# Shaping a helical minibinder against a Mycoplasmopsis transposase

A tryptophan stood out at this site, its broad ring carried on a helix beside strands rich in hydrophobic side chains. The target was a Mutator family transposase from Mycoplasmopsis, possibly a single domain of it.

Target sequence: MYGVDVDASFVSRVTDKIMLQIVEWQNRPLDKTYAMVFIDGIRFKVKQENKLVEKSVYIVMGYSLDGYKDVLGFWIGESESAKYWIQVLNDLKLKGIQKIYLMASDNLIGISKAIKAVFPKTQIQKCIVHQIRISTKQVNYKDLKEFTQDMKIFINLIT

Starting binder, 81 residues: GRERRRRQIKNQVLSFLFLLVIAFEIYRQIVKNSDDDDGDDDEPVGNFREVFDKVLRFPAEFLRDIKSSEFKEALEEIVED

In silico complex, binder last:
């Protein structure tokens, strides 16, 4: 009824059909194998009950062996831990992923332990330079091109 | 070929729509939780706009290679279902 009703009215006019497709998309079958999967987080500080609360939206992206990029899903979390990331990675397995050659991530708390537990054969790439670029600037096309070139080199080494 | 391209475009459009829904849901939670105390509520809007701008940046990069006609076709297909 307040300002929220204007926004809710906009969302509700399309919500029945779009939300169903969004849920189906989030739960869709994924490829069995990805050359590279990377995780990026967007963190926000919001005022909730007179306290600053940090919320995070995590984006998981993948590159197929054919070089096609895809967004694998989104997760919302309030804290990072190995337990949390194990749940996310197990969700990826439930969607059909069996093999990931390389996983790249920020320095997320507990991510390496979770990867070793859920995908023990996956190589892990940590990059402080990558983290610095994200914190100072947005993801840009140069970074994506460099990932694609590195991925081609990696695929050639293992085939 | 063409069917895989159309599926990719639909998936990228759906990821964009999901990001918009996430942004609006975060906005609703901020407004709902902070609406009653003093009338000093301008600050959460500024933080939410920064969140909203960052959220839109990811799909813009993923949508860069999609023609506007392909985007509209995919969106119409999503809405019709």
């Amino acid at each position: 009824m307040y300002g929220v009703d204007v926004d809710a009215s906009f969302v509700s006019r399309v919500t029945d059909k779009i939300m169903l497709q969004i849920v189906e998309w989030q739960n869709r079958p994924l490829d069995k194998t990805y050359a590279m999967v990377f995780i990026d987080g967007i963190r926000f500080k919001v005022k909730q009950e007179n306290k600053l609360v940090e919320k995070s939206v995590y984006i998981v992206m993948g590159y197929s062996l054919d070089g096609y990029k895809d967004v694998l899903g989104f997760w919302i979390g309030e804290s990072e831990s190995a337990k949390y990331w194990i749940q996310v990675l197990n969700d990826l397995k439930l969607k059909g992923i069996q093999k990931i050659y390389l996983m790249a991530s920020d320095n997320l708390i507990g991510i390496s332990k979770a990867i070793k537990a859920v995908f023990p054969k996956t190589q892990i790439q940590k990059c402080i330079v990558h983290q610095i670029r994200i914190s100072t600037k947005q993801v840009n096309y140069k970074d994506l091109k460099e990932f694609t070139q590195d991925m081609k080199i990696f695929i050639n080494l293992i085939t | 070929g063409r069917e895989r391209r159309r599926r990719q475009i639909k998936n990228q459009v759906l990821s964009f729509l999901f990001l918009l829904v996430i942004a609006f849901e975060i906005y609703r939670q901020i407004v709902k939780n902070s609406d009653d105390d003093d009338g000093d509520d301008d600050e959460p809007v500024g933080n939410f706009r920064e969140v909203f701008d960052k959220v839109l940046r990811f799909p813009a990069e993923f949508l860069r290679d999609i023609k506007s006609s392909e985007f509209k076709e995919a969106l119409e297909e999503i809405v019709e279902d």

All structures and outcomes here were computed, and none was measured at the bench. Each variant was compared with the parent sequence, the best binder up to that point.

## 1. Phe62Met

The starting binder had no reliable placement, so Phe62 in its second helix had no assignable partners. Phe62Met left the predicted hold on the target as it was. The placement stayed uncertain, and the mutation was dropped.

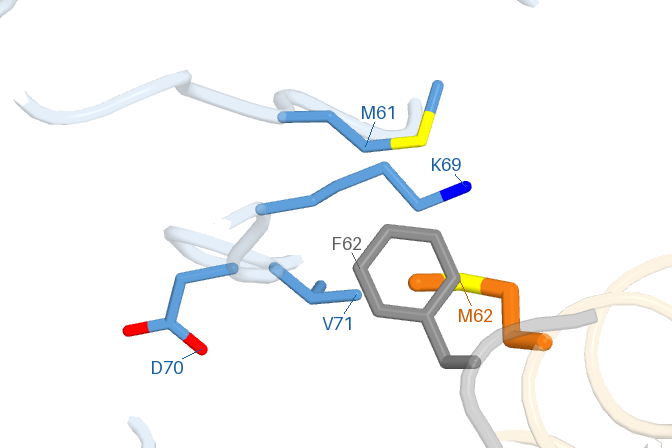
Phe62Met near target Met61, Lys69, Asp70 and Val71, with the old side chain gray, the new one orange and target residues blue. In every panel, a dashed line is a polar contact in that particular model; a bond that most other predictions lack is treated as absent in the text.

## 2. Phe58Leu and Ile78Tyr

Phe58 in helix 2 and Ile78 in helix 3 likewise lacked defined partners. Given both mutations, predicted binding stayed level. Leu58 settled against target Ile42 and Ile59, and Tyr78 against Gln21, but neither was kept.

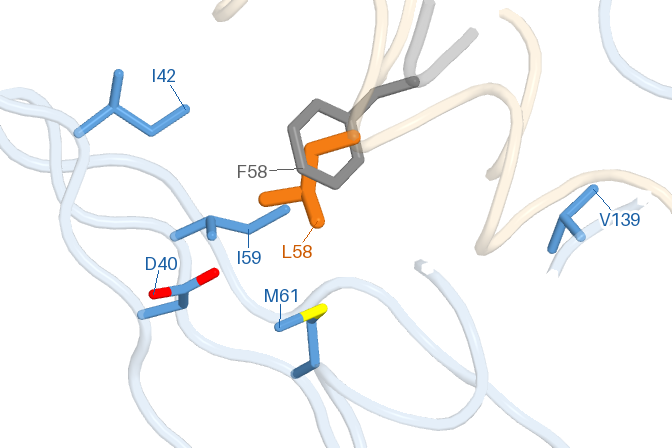
Phe58Leu with target Asp40, Ile42, Ile59, Met61 and Val139.

## 3. Asn11Tyr and Ile30Leu

Both positions lay in helix 1 of the still unplaced binder. Introduced together, the mutations produced no net change in modelled binding. No convincing pose emerged, and the parent sequence stood.

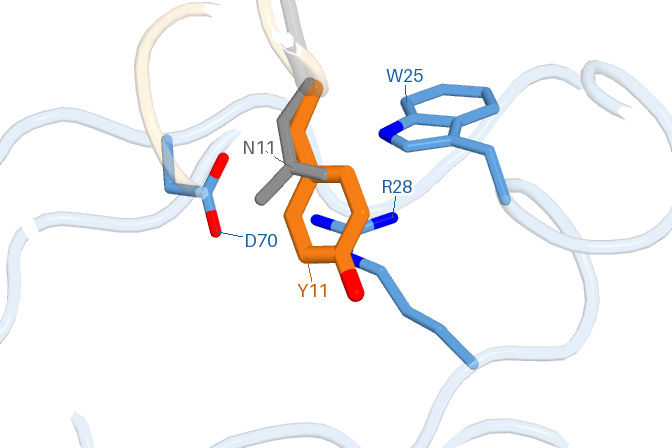
Asn11Tyr with target Trp25, Arg28 and Asp70.

## 4. Ser15Ala

Ser15, midway along helix 1, had no assignable contacts either. With alanine there, the binder was predicted to bind more avidly, and this became the parent sequence. Ala15 nestled against target Trp25, Val71 and Phe74. A methyl group probably suited this greasy patch better than a hydroxyl, and alanine also favors a helix.

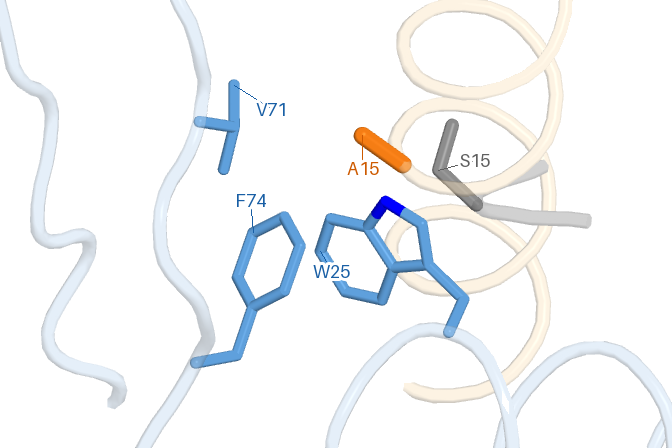
Ser15Ala with target Trp25, Val71 and Phe74.

## 5. Leu14Met

Leu14, in helix 1, rested on target Gln21 and Trp25. The Leu14Met variant bound about equally in the prediction. Methionine also reached target Ile22, but contacts elsewhere came and went, perhaps cancelling out. Leucine stayed.

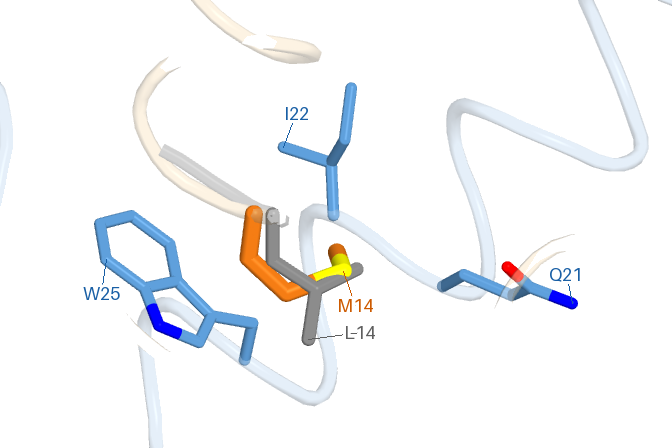
Leu14Met with target Gln21, Ile22 and Trp25.

## 6. Ala15Met

Ala15 sat against target Trp25, Val71 and Phe74. Ala15Met left the predicted hold looser and was rejected. The binder lost its defined pose, suggesting too little room for a long side chain.

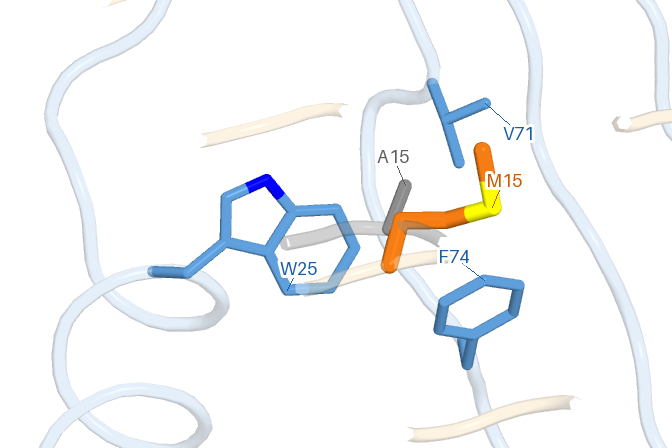
Ala15Met with target Trp25, Val71 and Phe74.

## 7. Leu19Ile and Asn47His

Leu19 in helix 1 touched target Phe74, while Asn47, in a loop, hydrogen-bonded to the backbone of target Lys45. Predicted binding stayed level with the pair. Both replacements reproduced those contacts, which may explain the tie, and neither was retained.

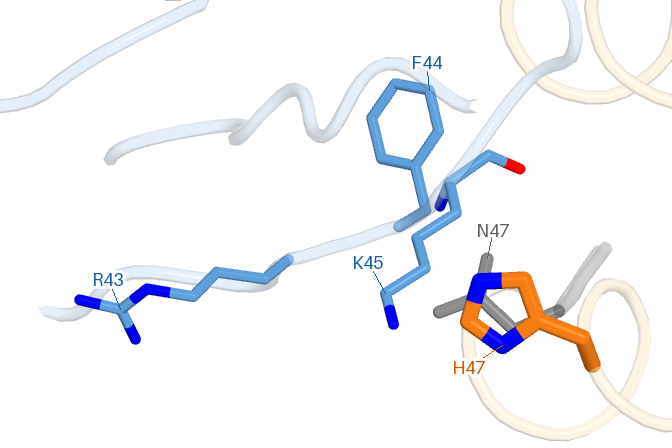
Asn47His with target Arg43, Phe44 and Lys45.

## 8. Gln8Arg

Gln8, early in helix 1, leaned on target Tyr68. Gln8Arg produced a gain in predicted binding and entered the parent sequence. Arginine kept that partner while the pose shifted: binder Lys54 formed a salt bridge with target Asp40, and binder Leu14 reached target Ile22. The benefit may have come from this resettling.

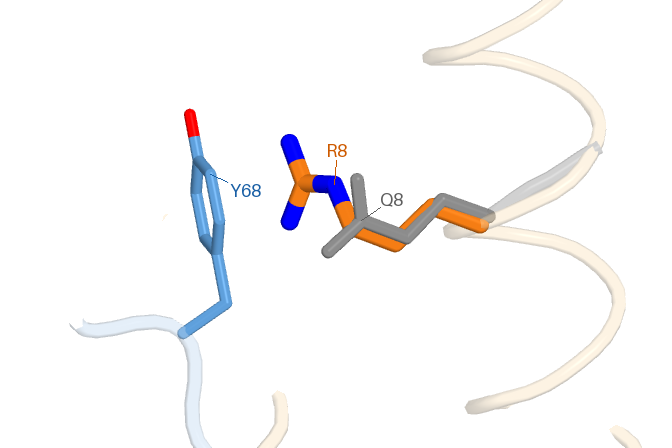
Gln8Arg with target Tyr68, the old binder superposed on the new pose.

## 9. Ala15Pro

Ala15 now touched target Trp25 and Val71. With proline there, the binder was expected to bind less avidly, so alanine remained. Pro15 kept both partners and added Phe74, but the pose moved and binder Phe18 lost target Trp25. Proline lacks a backbone amide hydrogen and probably distorted the helix.

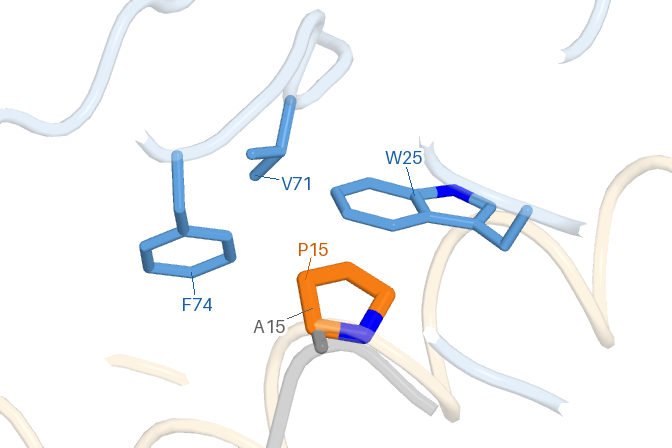
Ala15Pro with target Trp25, Val71 and Phe74.

## 10. Arg8Asn and Asn47Gly

Arg8 lay on target Tyr68, and Asn47 grazed target Arg43. This variant bound about equally in the model and was set aside. Asn8 kept Tyr68 and hydrogen-bonded to the target Lys69 backbone, while Gly47 made only glancing contacts. A positive charge at position 8 thus seemed dispensable, at least in this pairing.

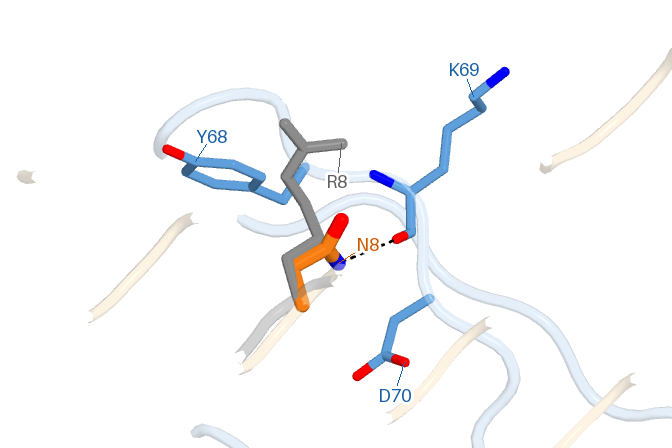
Arg8Asn with target Tyr68, Lys69 and Asp70, the old binder superposed on the new pose.

## 11. Arg57Val and Ala60Ile

Neither Arg57 nor Ala60, both in helix 2, touched the target steadily. Together the mutations loosened the predicted hold and were discarded. Val57 brushed target Arg133 and Ile60 met Val139, but the shifted binder lost packing on target Ile42 and the Asp40 salt bridge. The new hydrophobic contacts apparently did not compensate.

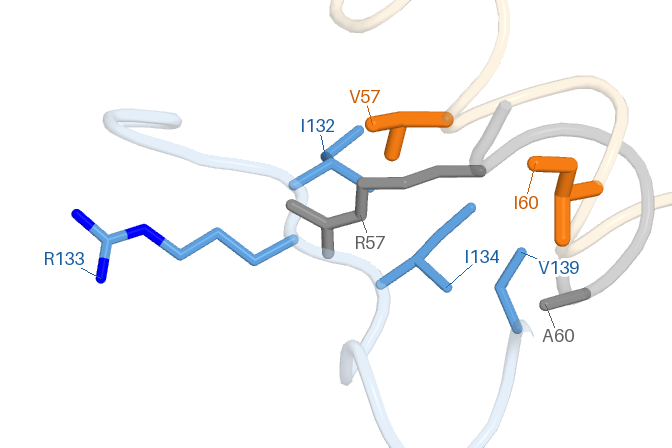
Ala60Ile and Arg57Val with target Ile132, Arg133, Ile134 and Val139, the old binder superposed on the new pose.

## 12. Leu63Val

Leu63 in helix 2 had no steady target partner. Given Leu63Val, predicted binding dropped, and leucine stayed. Valine found no partner either, yet the pose moved and the bridge to target Asp40 broke. A shorter, β-branched residue may have unsettled the binder's own helix.

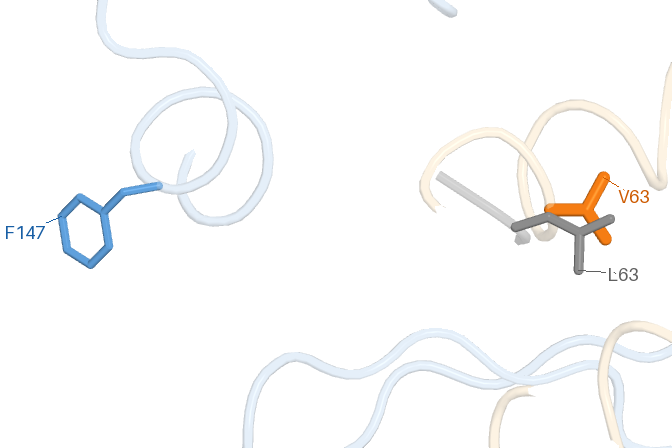
Leu63Val with target Phe147.

## 13. Asn33Asp and Asp81Asn

Asn33, in a loop, lay against target Lys47 and hydrogen-bonded to its backbone, while the terminal Asp81 formed a salt bridge with target Lys17. The pair produced a gain in modelled binding, and both were carried forward. Asp33 kept the same contacts, whereas Asn81 gave up the bridge and grazed target Gln21. New contacts to target Lys45 and the Arg43 backbone may have helped, but neither mutation could be credited alone.

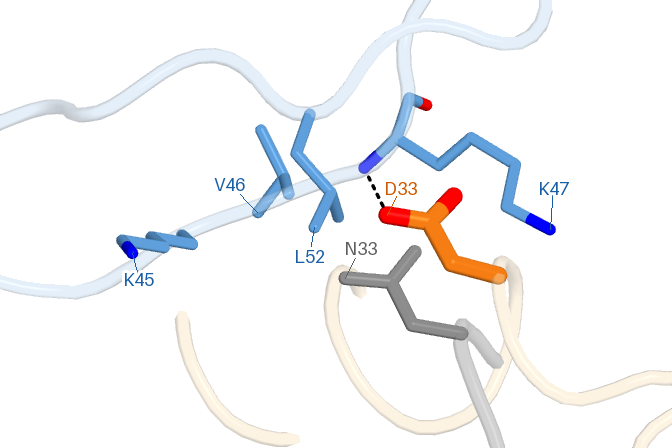
Asn33Asp with target Lys45, Val46, Lys47 and Leu52.

## 14. Gln12Met

Gln12 in helix 1 only skimmed target Lys69. With methionine, the binder was predicted to bind less avidly, and glutamine was kept. Met12 lightly touched target Lys69, Asp70 and Val71, while the shifted pose lost hydrogen bonds to the target's Arg43 and Lys45 backbone. This largely charged edge probably offered methionine little in return.

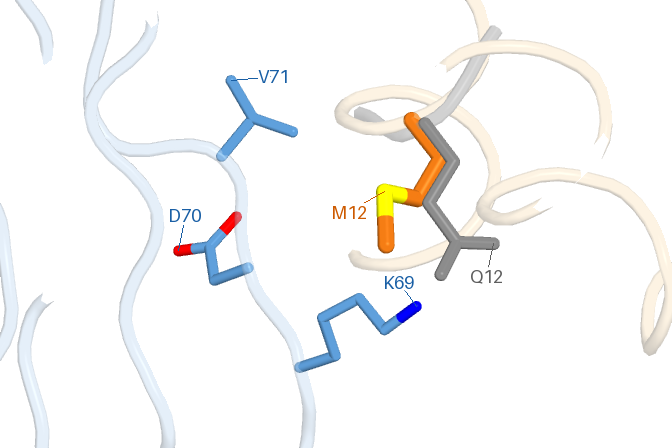
Gln12Met with target Lys69, Asp70 and Val71.

## 15. Asp33Gly

Asp33 held target Lys47 through packing and a hydrogen bond to its backbone. The Asp33Gly variant was computed to bind about equally and was not adopted. Glycine scarcely reached Lys47, so that loop contact probably contributed little.

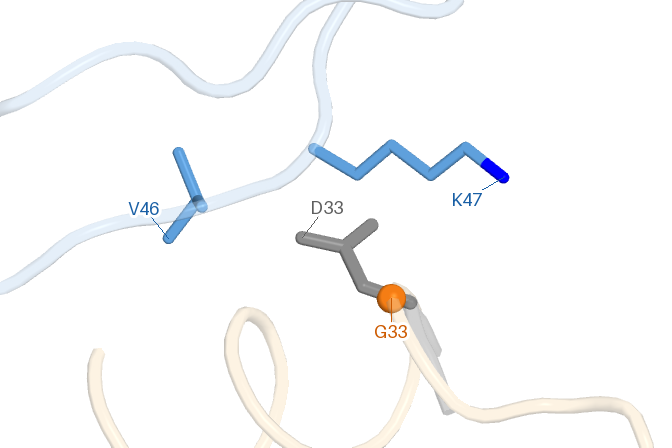
Asp33Gly with target Val46 and Lys47.

## 16. Arg57Glu and Pro59Ile

Arg57 and Pro59, in helix 2, both lacked steady target contacts. The two mutations left the predicted hold tighter and joined the parent sequence. Glu57 just reached target His130 and Ile59 had no lasting partner, but binder Phe58 moved onto target Asp40, Ile42 and Ile59. Removing proline may have regularized the helix, and glutamate may have suited the basic surroundings, though the two effects were not separated.

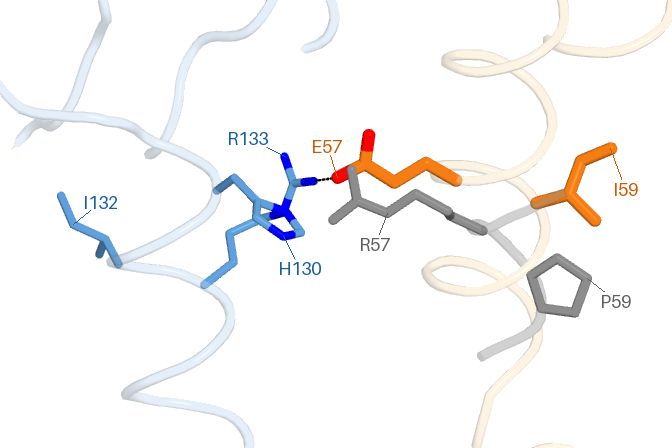
Arg57Glu and Pro59Ile with target His130, Ile132 and Arg133.

## 17. Phe24Val and Asn47Glu

Neither Phe24 in helix 1 nor Asn47 in the loop now engaged the target consistently. Predicted binding stayed level when both were changed, and the parent sequence stood. Val24 grazed target Thr159 and Glu47 lay against Lys45, contacts that were probably peripheral.

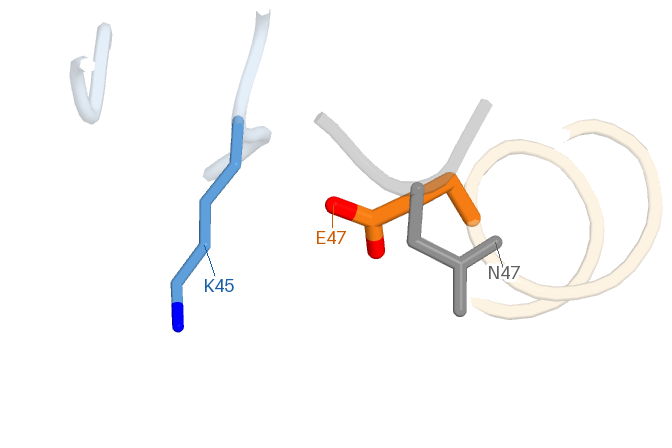
Asn47Glu with target Lys45.

## 18. Val21Ile

Val21 in helix 1 rested on target Met19. Val21Ile produced no net change in predicted binding, so valine stayed. Isoleucine only brushed target Met19 and Ile22, suggesting that the extra carbon found no pocket to fill.

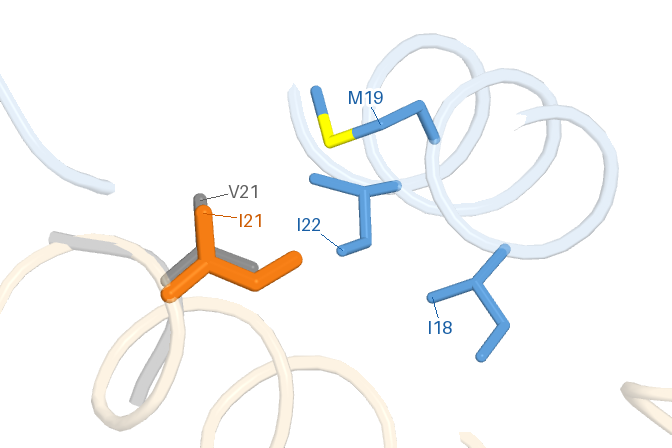
Val21Ile with target Ile18, Met19 and Ile22.

## 19. Asn11Leu and Asn47Glu

Asn11 in helix 1 packed against target Trp25 and hydrogen-bonded to it through the backbone, while Asn47 had no steady partner. With both mutations, the binder was expected to bind less avidly, and they were rejected. Leu11 kept those contacts and added target Arg28, and Glu47 bonded to the target Lys45 backbone, but the pose shifted and binder Leu14 lost target Ile22. Since Glu47 had been tolerated alongside Val24, suspicion fell on Leu11, although it was never tried alone.

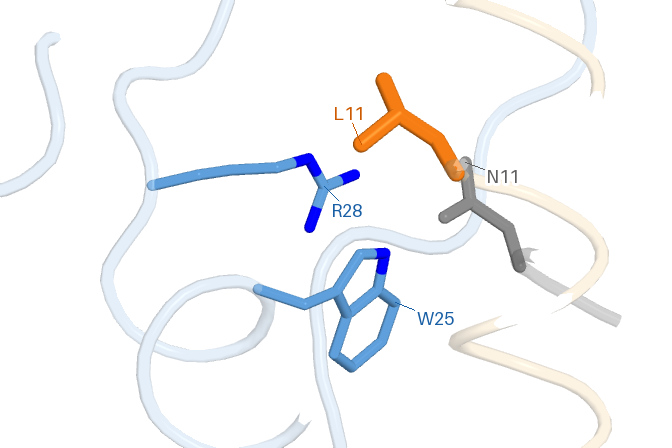
Asn11Leu with target Trp25 and Arg28.

## The resulting binder

The best design was variant 16, carrying Gln8Arg, Ser15Ala, Asn33Asp, Arg57Glu, Pro59Ile and Asp81Asn. It had a well-defined modelled interface and was predicted to bind far better than the start.

Final sequence: GRERRRRRIKNQVLAFLFLLVIAFEIYRQIVKDSDDDDGDDDEPVGNFREVFDKVLEFIAEFLRDIKSSEFKEALEEIVEN

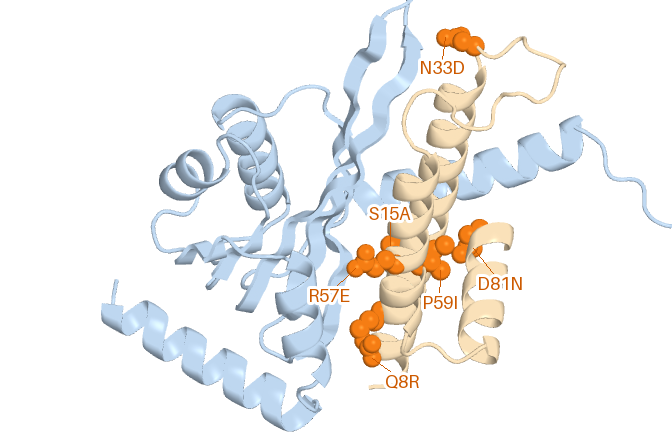
The final complex, with the target pale blue, the binder pale orange and side chains that differ from the start as orange spheres.

## What the predictions favored

The predictions favored a hydrophobic face on helix 1, laid across target Ile22, Trp25, Val71 and Phe74. Binder Leu14, Phe18, Leu19 and Ile22 supplied the bulk, with Asn11 against target Trp25 and Arg8 on target Tyr68. Position 15 called for a small, nonpolar, helix-friendly residue, and alanine outdid serine, methionine and proline.

Helix 2 carried the rest, with binder Val51 and Phe58 on target Ile42, and binder Phe62 on target Val71 and Phe74. Complementary charges bordered this packing, binder Lys54 pairing with target Asp40 and binder Glu61 with target Arg133. Binder Arg64 remained near the like-charged target Lys137, an untested point of possible repulsion.

The changes to avoid were bulk or proline at position 15, methionine at 12, valine at 63, and the pairs Val57 with Ile60 and Leu11 with Glu47. Extra contacts alone were a poor guide: several variants gained them while disturbing existing ones, and were predicted to bind worse.